Student: The target is a Type 1 periplasmic binding fold superfamily protein from Cytophagales.

Target sequence: MFTKRLFLPLLAVALLTGACNRDEENVAPDEDNERITTVTLRLTNKANAGETVTAVLDGLAADGSQPGTLAASLILKPNAAYSMRIELADKSKTPAADITAYIKDEANEHLLVYRPSAGLNMTVTPNDRDTNPAPGPFPVGLTADVTTGAASSGKLNVVLRHQPGTKNGTATPGTSDLDVNFDVSIRQ

Starting minibinder: QPIEDMTIEELYERIRQIQAQLKELRAAIEEGASAAIAARIAALREERDRLYDRFYELLDQQQQ

This is the structural model for those sequences.
């Protein structure tokens, strides 16, 4: 007395992989738009508009970090005032993507943080604003006032924070899209 | 309404509206590039920049 043959029921038919793709889609486009290969600092002496000082880091890693062989220098006058702007680009795209313009479009979610090293007589004060409601508006850092003191040298650390929904005027929320150092010499 | 007649709050509200429109247009460009969408983005960025210029002018006046 034997029965049977039987068949596997292949009833897991409505396995919906489409929903997983939607979640991954939301993450990927934003990460592509935030790739930064090139950072330019451009400073103009407030007492002499013809004096412009430029430093360029070109060839950053995919995570916005600085390879150990990549360096750029600013040579600034002592006891001076400069206007500074930062320019960000992704040259891995054709044409190169204007990341500065993207950061400006998304100002309520981004913060540039400038940190002069100890012993460098330099102060960087962002002078732009986002449109966050109270306790905002907060700085963005695409433009800044720079003042120098006595002759000195060190590094200027520049960090771009991405702070979607959490921007509060401090560096703490979010993640870093950029973390680089420029060499700075304040001298005649 | 001319930009020179806007209050700080009206400037911020218009800038936030432009930022929302730019976010939608950038998402649309990722689905398919279009010269018309790119031109719209450029025009909105230009208007936003003029609104910001007026905003900073008013801030300077308040600090006087």

Tutor: Nothing here is measured: the structures and all effects on binding are computed predictions.

Student: The first step is L22→E, in the binder's first helix, where leucine packs against target D105. What happens?

Tutor: The variant is far inferior by the score, with no reliable pose, so the start remains the parent sequence. Glutamate probably brings a repelling negative charge up to D105.

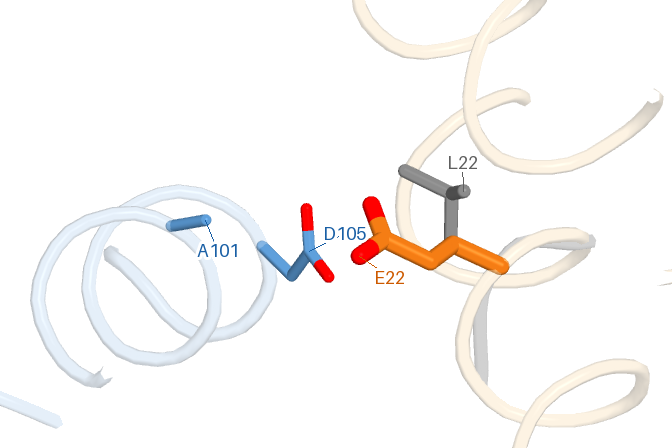
L22→E overlaid on the parent's pose near target A101 and D105, with the old side chain gray, the new one orange and target residues blue. Throughout, dashed lines are the polar contacts of just the one model drawn; the text follows the consensus of the predictions, so the two can differ.

Student: What about R26→M + D49→Q? R26 lies against target Y102 and forms salt bridges with D105 and E106. D49, in the second helix, pairs with target K104.

Tutor: The calculation strongly disfavors this and cannot place the binder with confidence. Both replacements are neutral, so losing salt bridges is a likely cause, though either mutation could be responsible.

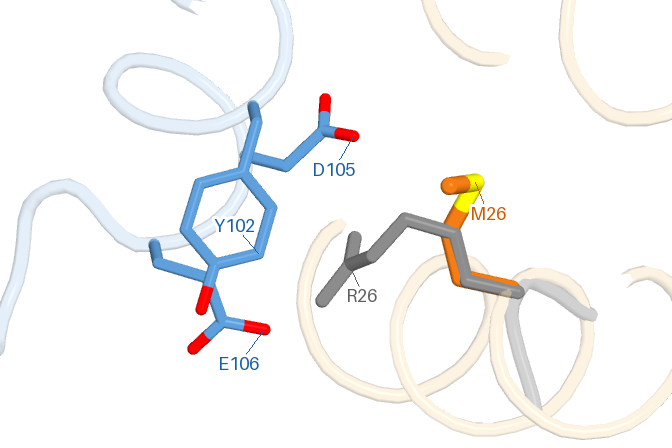
R26→M overlaid on the parent's pose, with target Y102, D105 and E106.

Student: Next is F55→W + Y56→L, in the second helix. F55 only grazes target R129, while Y56 rests on target D128 and hydrogen-bonds to the R129 backbone.

Tutor: The modelled interface improves, and this becomes the parent sequence. W55 spreads across target R129, D130, T131 and P137, and L56 packs on D128 and R129 without the hydrogen bond. Broader coverage of this loop may help, but the mutations come together.

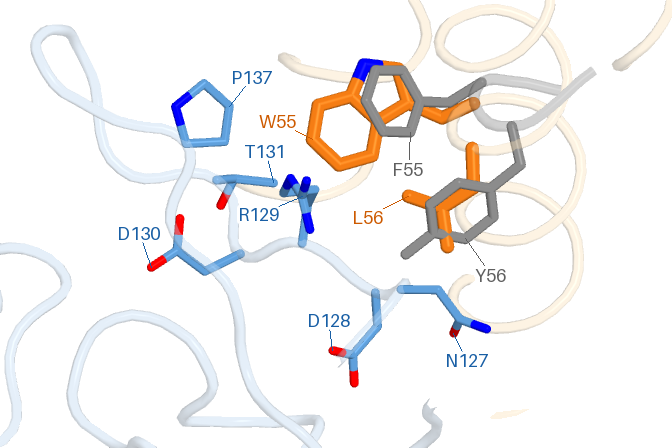
F55→W + Y56→L beside target residues N127 to T131 and P137.

Student: And E31→R + W55→F? E31, in the first helix, has no lasting contact with the target, and W55 has the loop contacts just described.

Tutor: The score is about level, so the parent sequence stays. R31 finds no steady partner either. F55 keeps only T131, while binder L59 now reaches target R129 and may compensate. That cautions against crediting tryptophan alone for the previous gain.

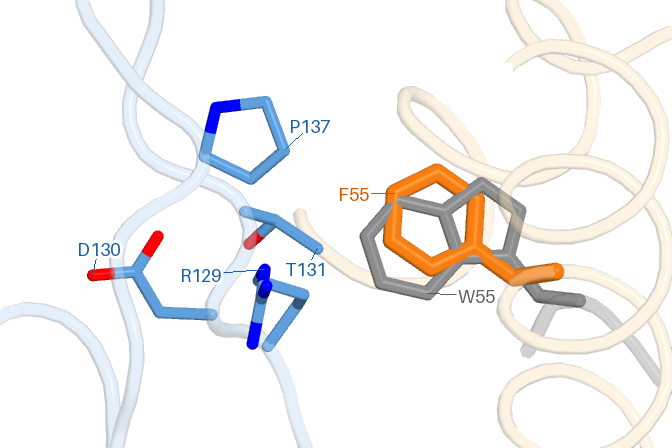
W55→F with target R129, D130, T131 and P137.

Student: Does E31→F alone, at that same noncontacting position, change anything?

Tutor: It is inferior by the score and is dropped. F31 also makes no steady contact, so the contacts leave this unexplained.

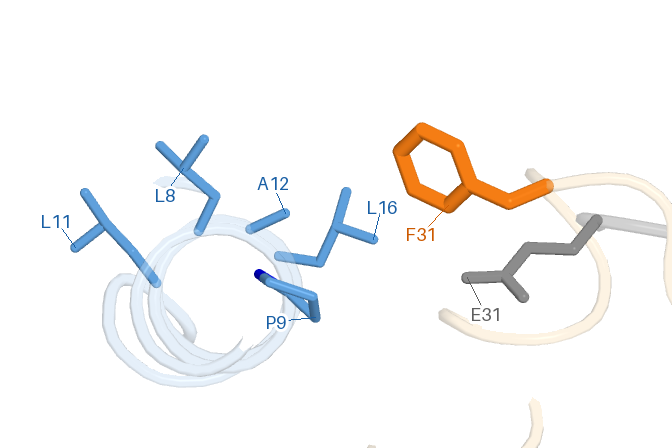
E31→F with target L8, P9, L11, A12 and L16.

Student: How does L59→Y fare? In the parent sequence, this second-helix leucine has no consistent target contact.

Tutor: The calculation favors it, and Y59 is carried forward. The ring packs against target R129 and P137, plausibly because it offers more reach and a flat face for arginine and proline. The pose shifts: binder Y52 moves its packing from target T131 to R129, binder I15 leaves T131, and the bridge from D49 to target K104 opens.

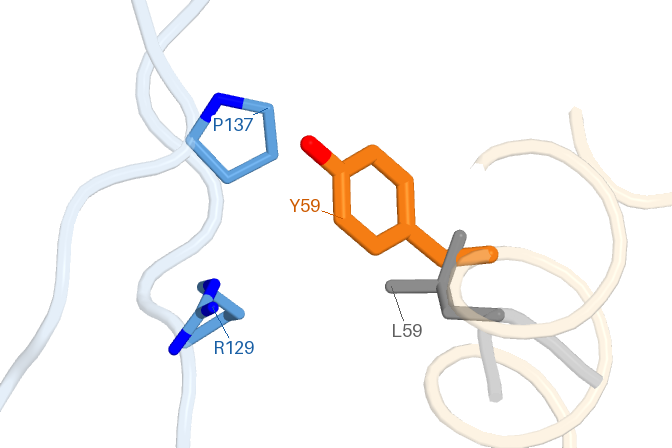
L59→Y with target R129 and P137.

Student: Now L22→A + R48→Q. L22 packs on target D105, and R48, in the second helix, lies against target K104 and bridges to D105.

Tutor: This is heavily disfavored by the calculation, with no dependable pose, and is discarded. Less packing and one less positive charge around D105 could each matter.

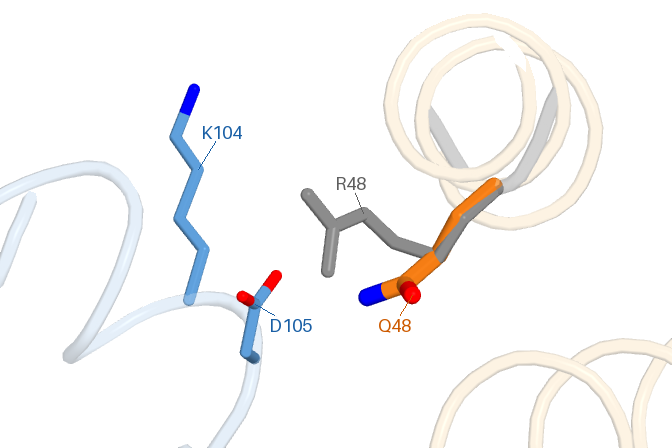
R48→Q overlaid on the parent's pose, with target K104 and D105.

Student: What of R26→Y, replacing the arginine that packs on target Y102 and pairs with D105 and E106?

Tutor: It roughly ties, so R26 stays. In a shifted pose, Y26 packs on target L11, Y102 and D105 and hydrogen-bonds to D105. Binder R45 also packs on D105, and D49 regains target K104. These contacts seem to offset the lost bridges, so a charge at 26 is not indispensable here.

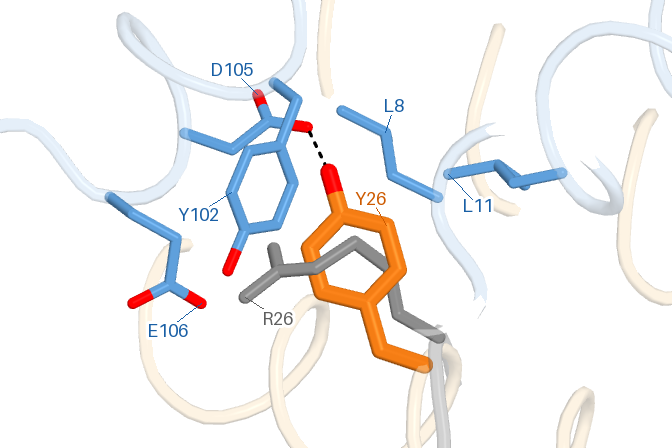
R26→Y, with the old binder overlaid on the new pose, near target L8, L11, Y102, D105 and E106.

Student: Then comes Q19→A + Y52→S, one in each helix. Q19 hydrogen-bonds to target T131. Y52 packs on target R129 and hydrogen-bonds to its backbone.

Tutor: The pair is superior by the score and joins the parent sequence. A19 only brushes target D105, and S52 scarcely meets T131. The binder resettles: Y12 trades its contacts with T131 for packing on target P133, R16 loses its hydrogen bond to the T131 backbone, W55 reaches target N132, and D49 bridges to K104 again. Smaller side chains may let the helices sit better, though neither mutation is tested alone.

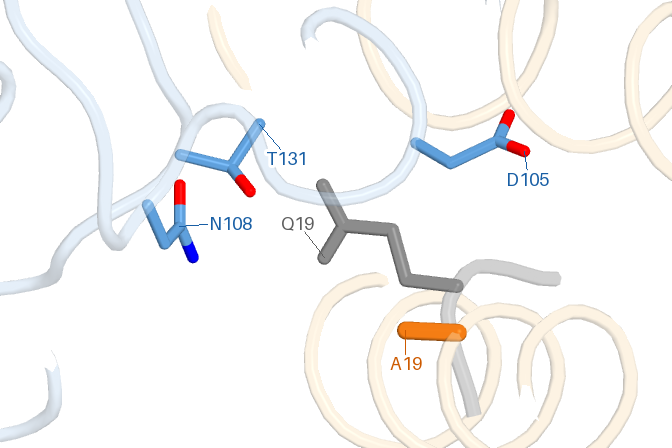
Q19→A with target D105, N108 and T131.

Student: What does L22→A + D60→G do? L22 still packs on target D105, and D60, late in the second helix, now has a salt bridge to target R129.

Tutor: The modelled interface deteriorates sharply, and the parent sequence stands. The pose moves, A22 hardly reaches D105, and G60 holds no contact. Both ends of the interface give something up, and glycine may also loosen the helix.

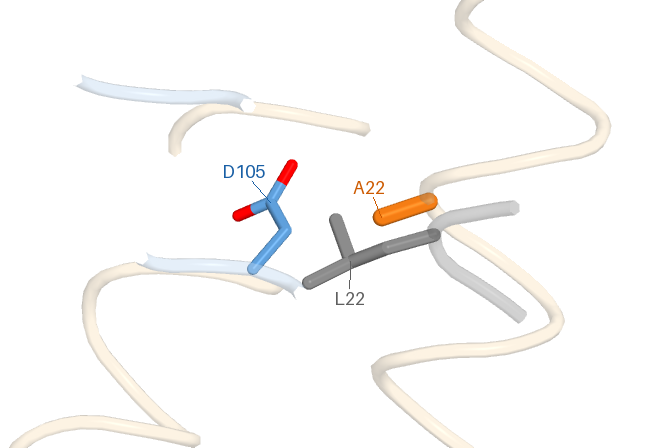
L22→A with target D105.

Student: And L22→Y + D60→E, with larger residues at those same contacts to target D105 and R129?

Tutor: That is far inferior by the score, yields no trustworthy pose and is not kept. Glutamate preserves the charge, so I suspect crowding by tyrosine, but the pair does not prove it. With acidic, small and aromatic replacements all faring badly, leucine's size and nonpolar surface appear to suit position 22.

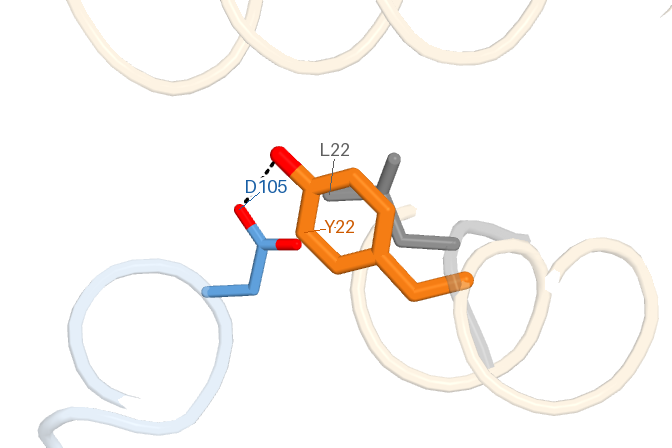
L22→Y with target D105.

Student: What about K23→R? This first-helix lysine now just skims target E106.

Tutor: The calculation has no real preference, and K23 remains. Arginine does form a salt bridge with E106, but an added bridge need not help, perhaps because water competes for both charges.

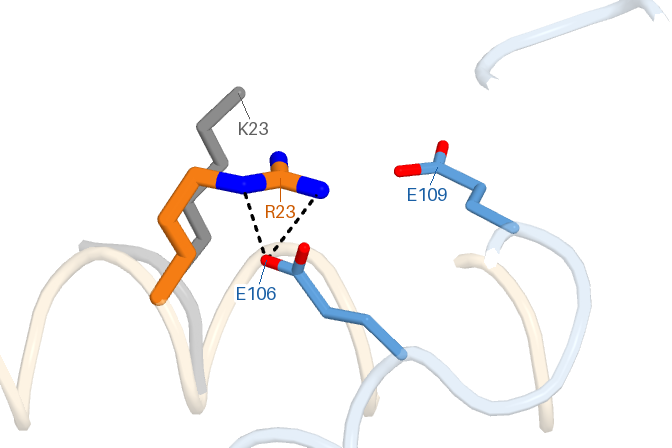
K23→R with target E106 and E109.

Student: Next, R26→Y + D60→G. R26 touches target Y102 and bridges to D105 and E106, while D60 bridges to target R129.

Tutor: The calculation disfavors it, so neither is adopted. Y26 packs on Y102 and D105 and hydrogen-bonds to D105, while G60 loses R129. As the pose shifts, binder Y12 moves from target P133 to T131 and N132, and W55 loses N132 and P133. R26→Y was neutral earlier, which points toward D60→G, although the parent sequence has since changed.

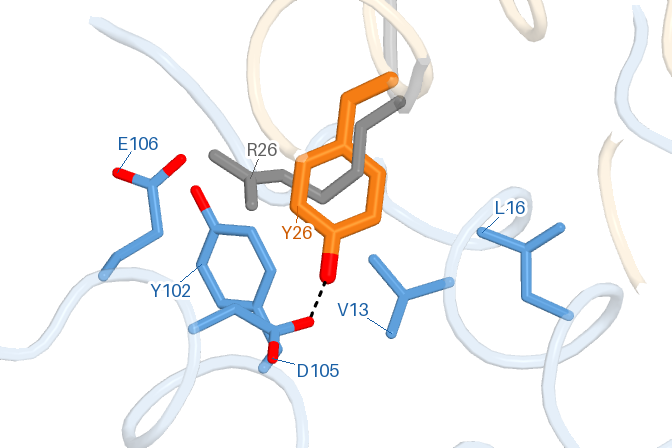
R26→Y, with the old binder overlaid on the new pose, near target V13, L16, Y102, D105 and E106.

Student: How about R45→Q + D49→E? In the second helix, R45 forms a salt bridge with target D105, and D49 with target K104.

Tutor: The modelled interface deteriorates greatly, and the parent sequence holds. Q45 packs on D105 and hydrogen-bonds to it, E49 packs on K104 and keeps the bridge, and binder R48 adds packing on D105. The missing charge at 45 is the likelier cause, though the longer acid may contribute.

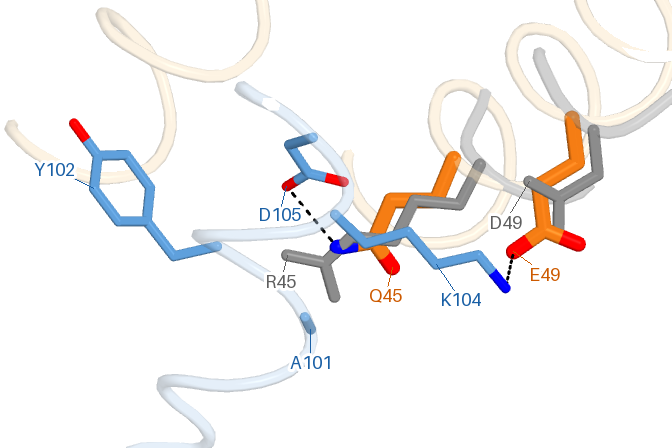
R45→Q + D49→E with target A101, Y102, K104 and D105.

Student: And R45→E + D60→L, at the bridges to target D105 and R129?

Tutor: The variant is much inferior by the score and is set aside, with no credible pose. Neither replacement can keep its bridge, and E45 would presumably repel D105.

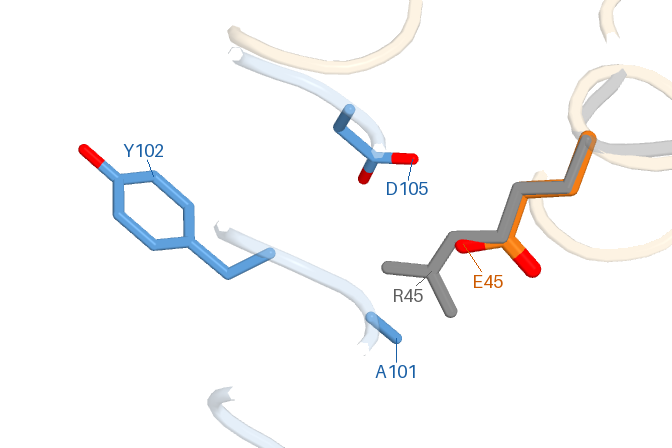
R45→E overlaid on the parent's pose, with target A101, Y102 and D105.

Student: What happens with R45→Q + L56→E? R45 pairs with target D105, and L56 now packs on target R129 and P137.

Tutor: It is strongly disfavored by the calculation and is not retained. Q45 again packs on and hydrogen-bonds to D105. E56 packs on R129 and bridges to it but loses P137. Binder W55 lets go of target N132 and P133, and R48 lies near the like-charged target K104. Every variant lacking R45 fares badly, suggesting that its charge matters, though each carries a second mutation.

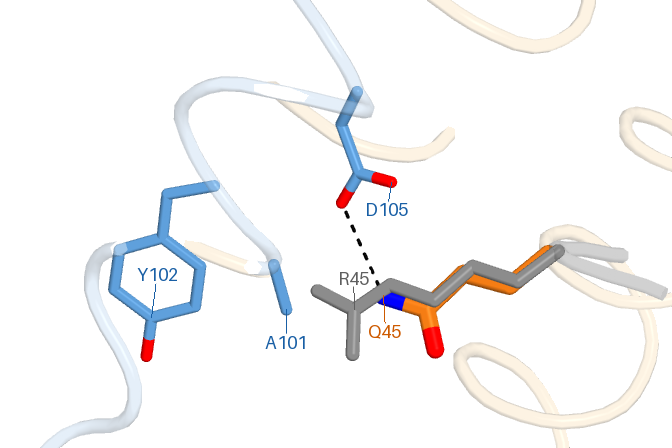
R45→Q with target A101, Y102 and D105.

Student: Which design is best overall?

Tutor: The one carrying Q19→A + Y52→S + F55→W + Y56→L + L59→Y. It is far superior to the start by the score, and its interface is predicted with confidence.

Final sequence: QPIEDMTIEELYERIRQIAAQLKELRAAIEEGASAAIAARIAALREERDRLSDRWLELYDQQQQ

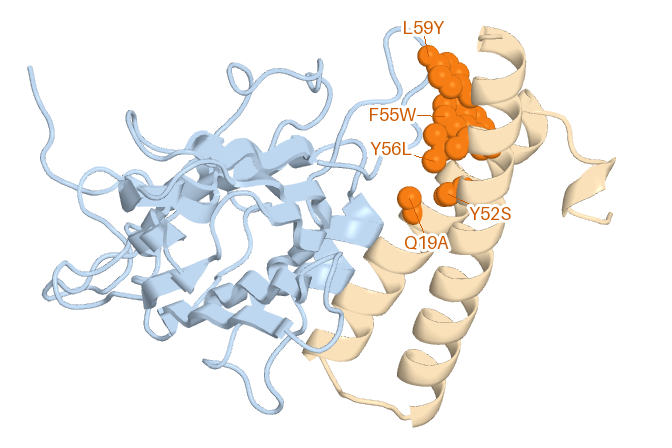
The whole final complex, with the target pale blue, the binder pale orange and side chains that differ from the start as orange spheres.

Student: So what does this target want from a binder?

Tutor: The predictions favor covering two patches. At the target's helix around D105, they favor leucine at binder position 22, arginines at 45 and 48 facing D105, and aspartate at 49 facing K104. Position 26 meets target Y102, D105 and E106 with arginine, though tyrosine does about as well in one setting.

At the target's loop from R129 to P137, they favor aromatic and nonpolar packing from binder W55, L56 and Y59, supported by Y12 and I15, with D60 pairing with target R129. Small residues at 19 and 52 are favored together, even at the cost of hydrogen bonds.

The predictions argue against acids near target D105, resizing L22, removing the charge of R45 or D60, and phenylalanine at 31, although much of that evidence comes from paired mutations. A new salt bridge does not by itself promise better predicted binding.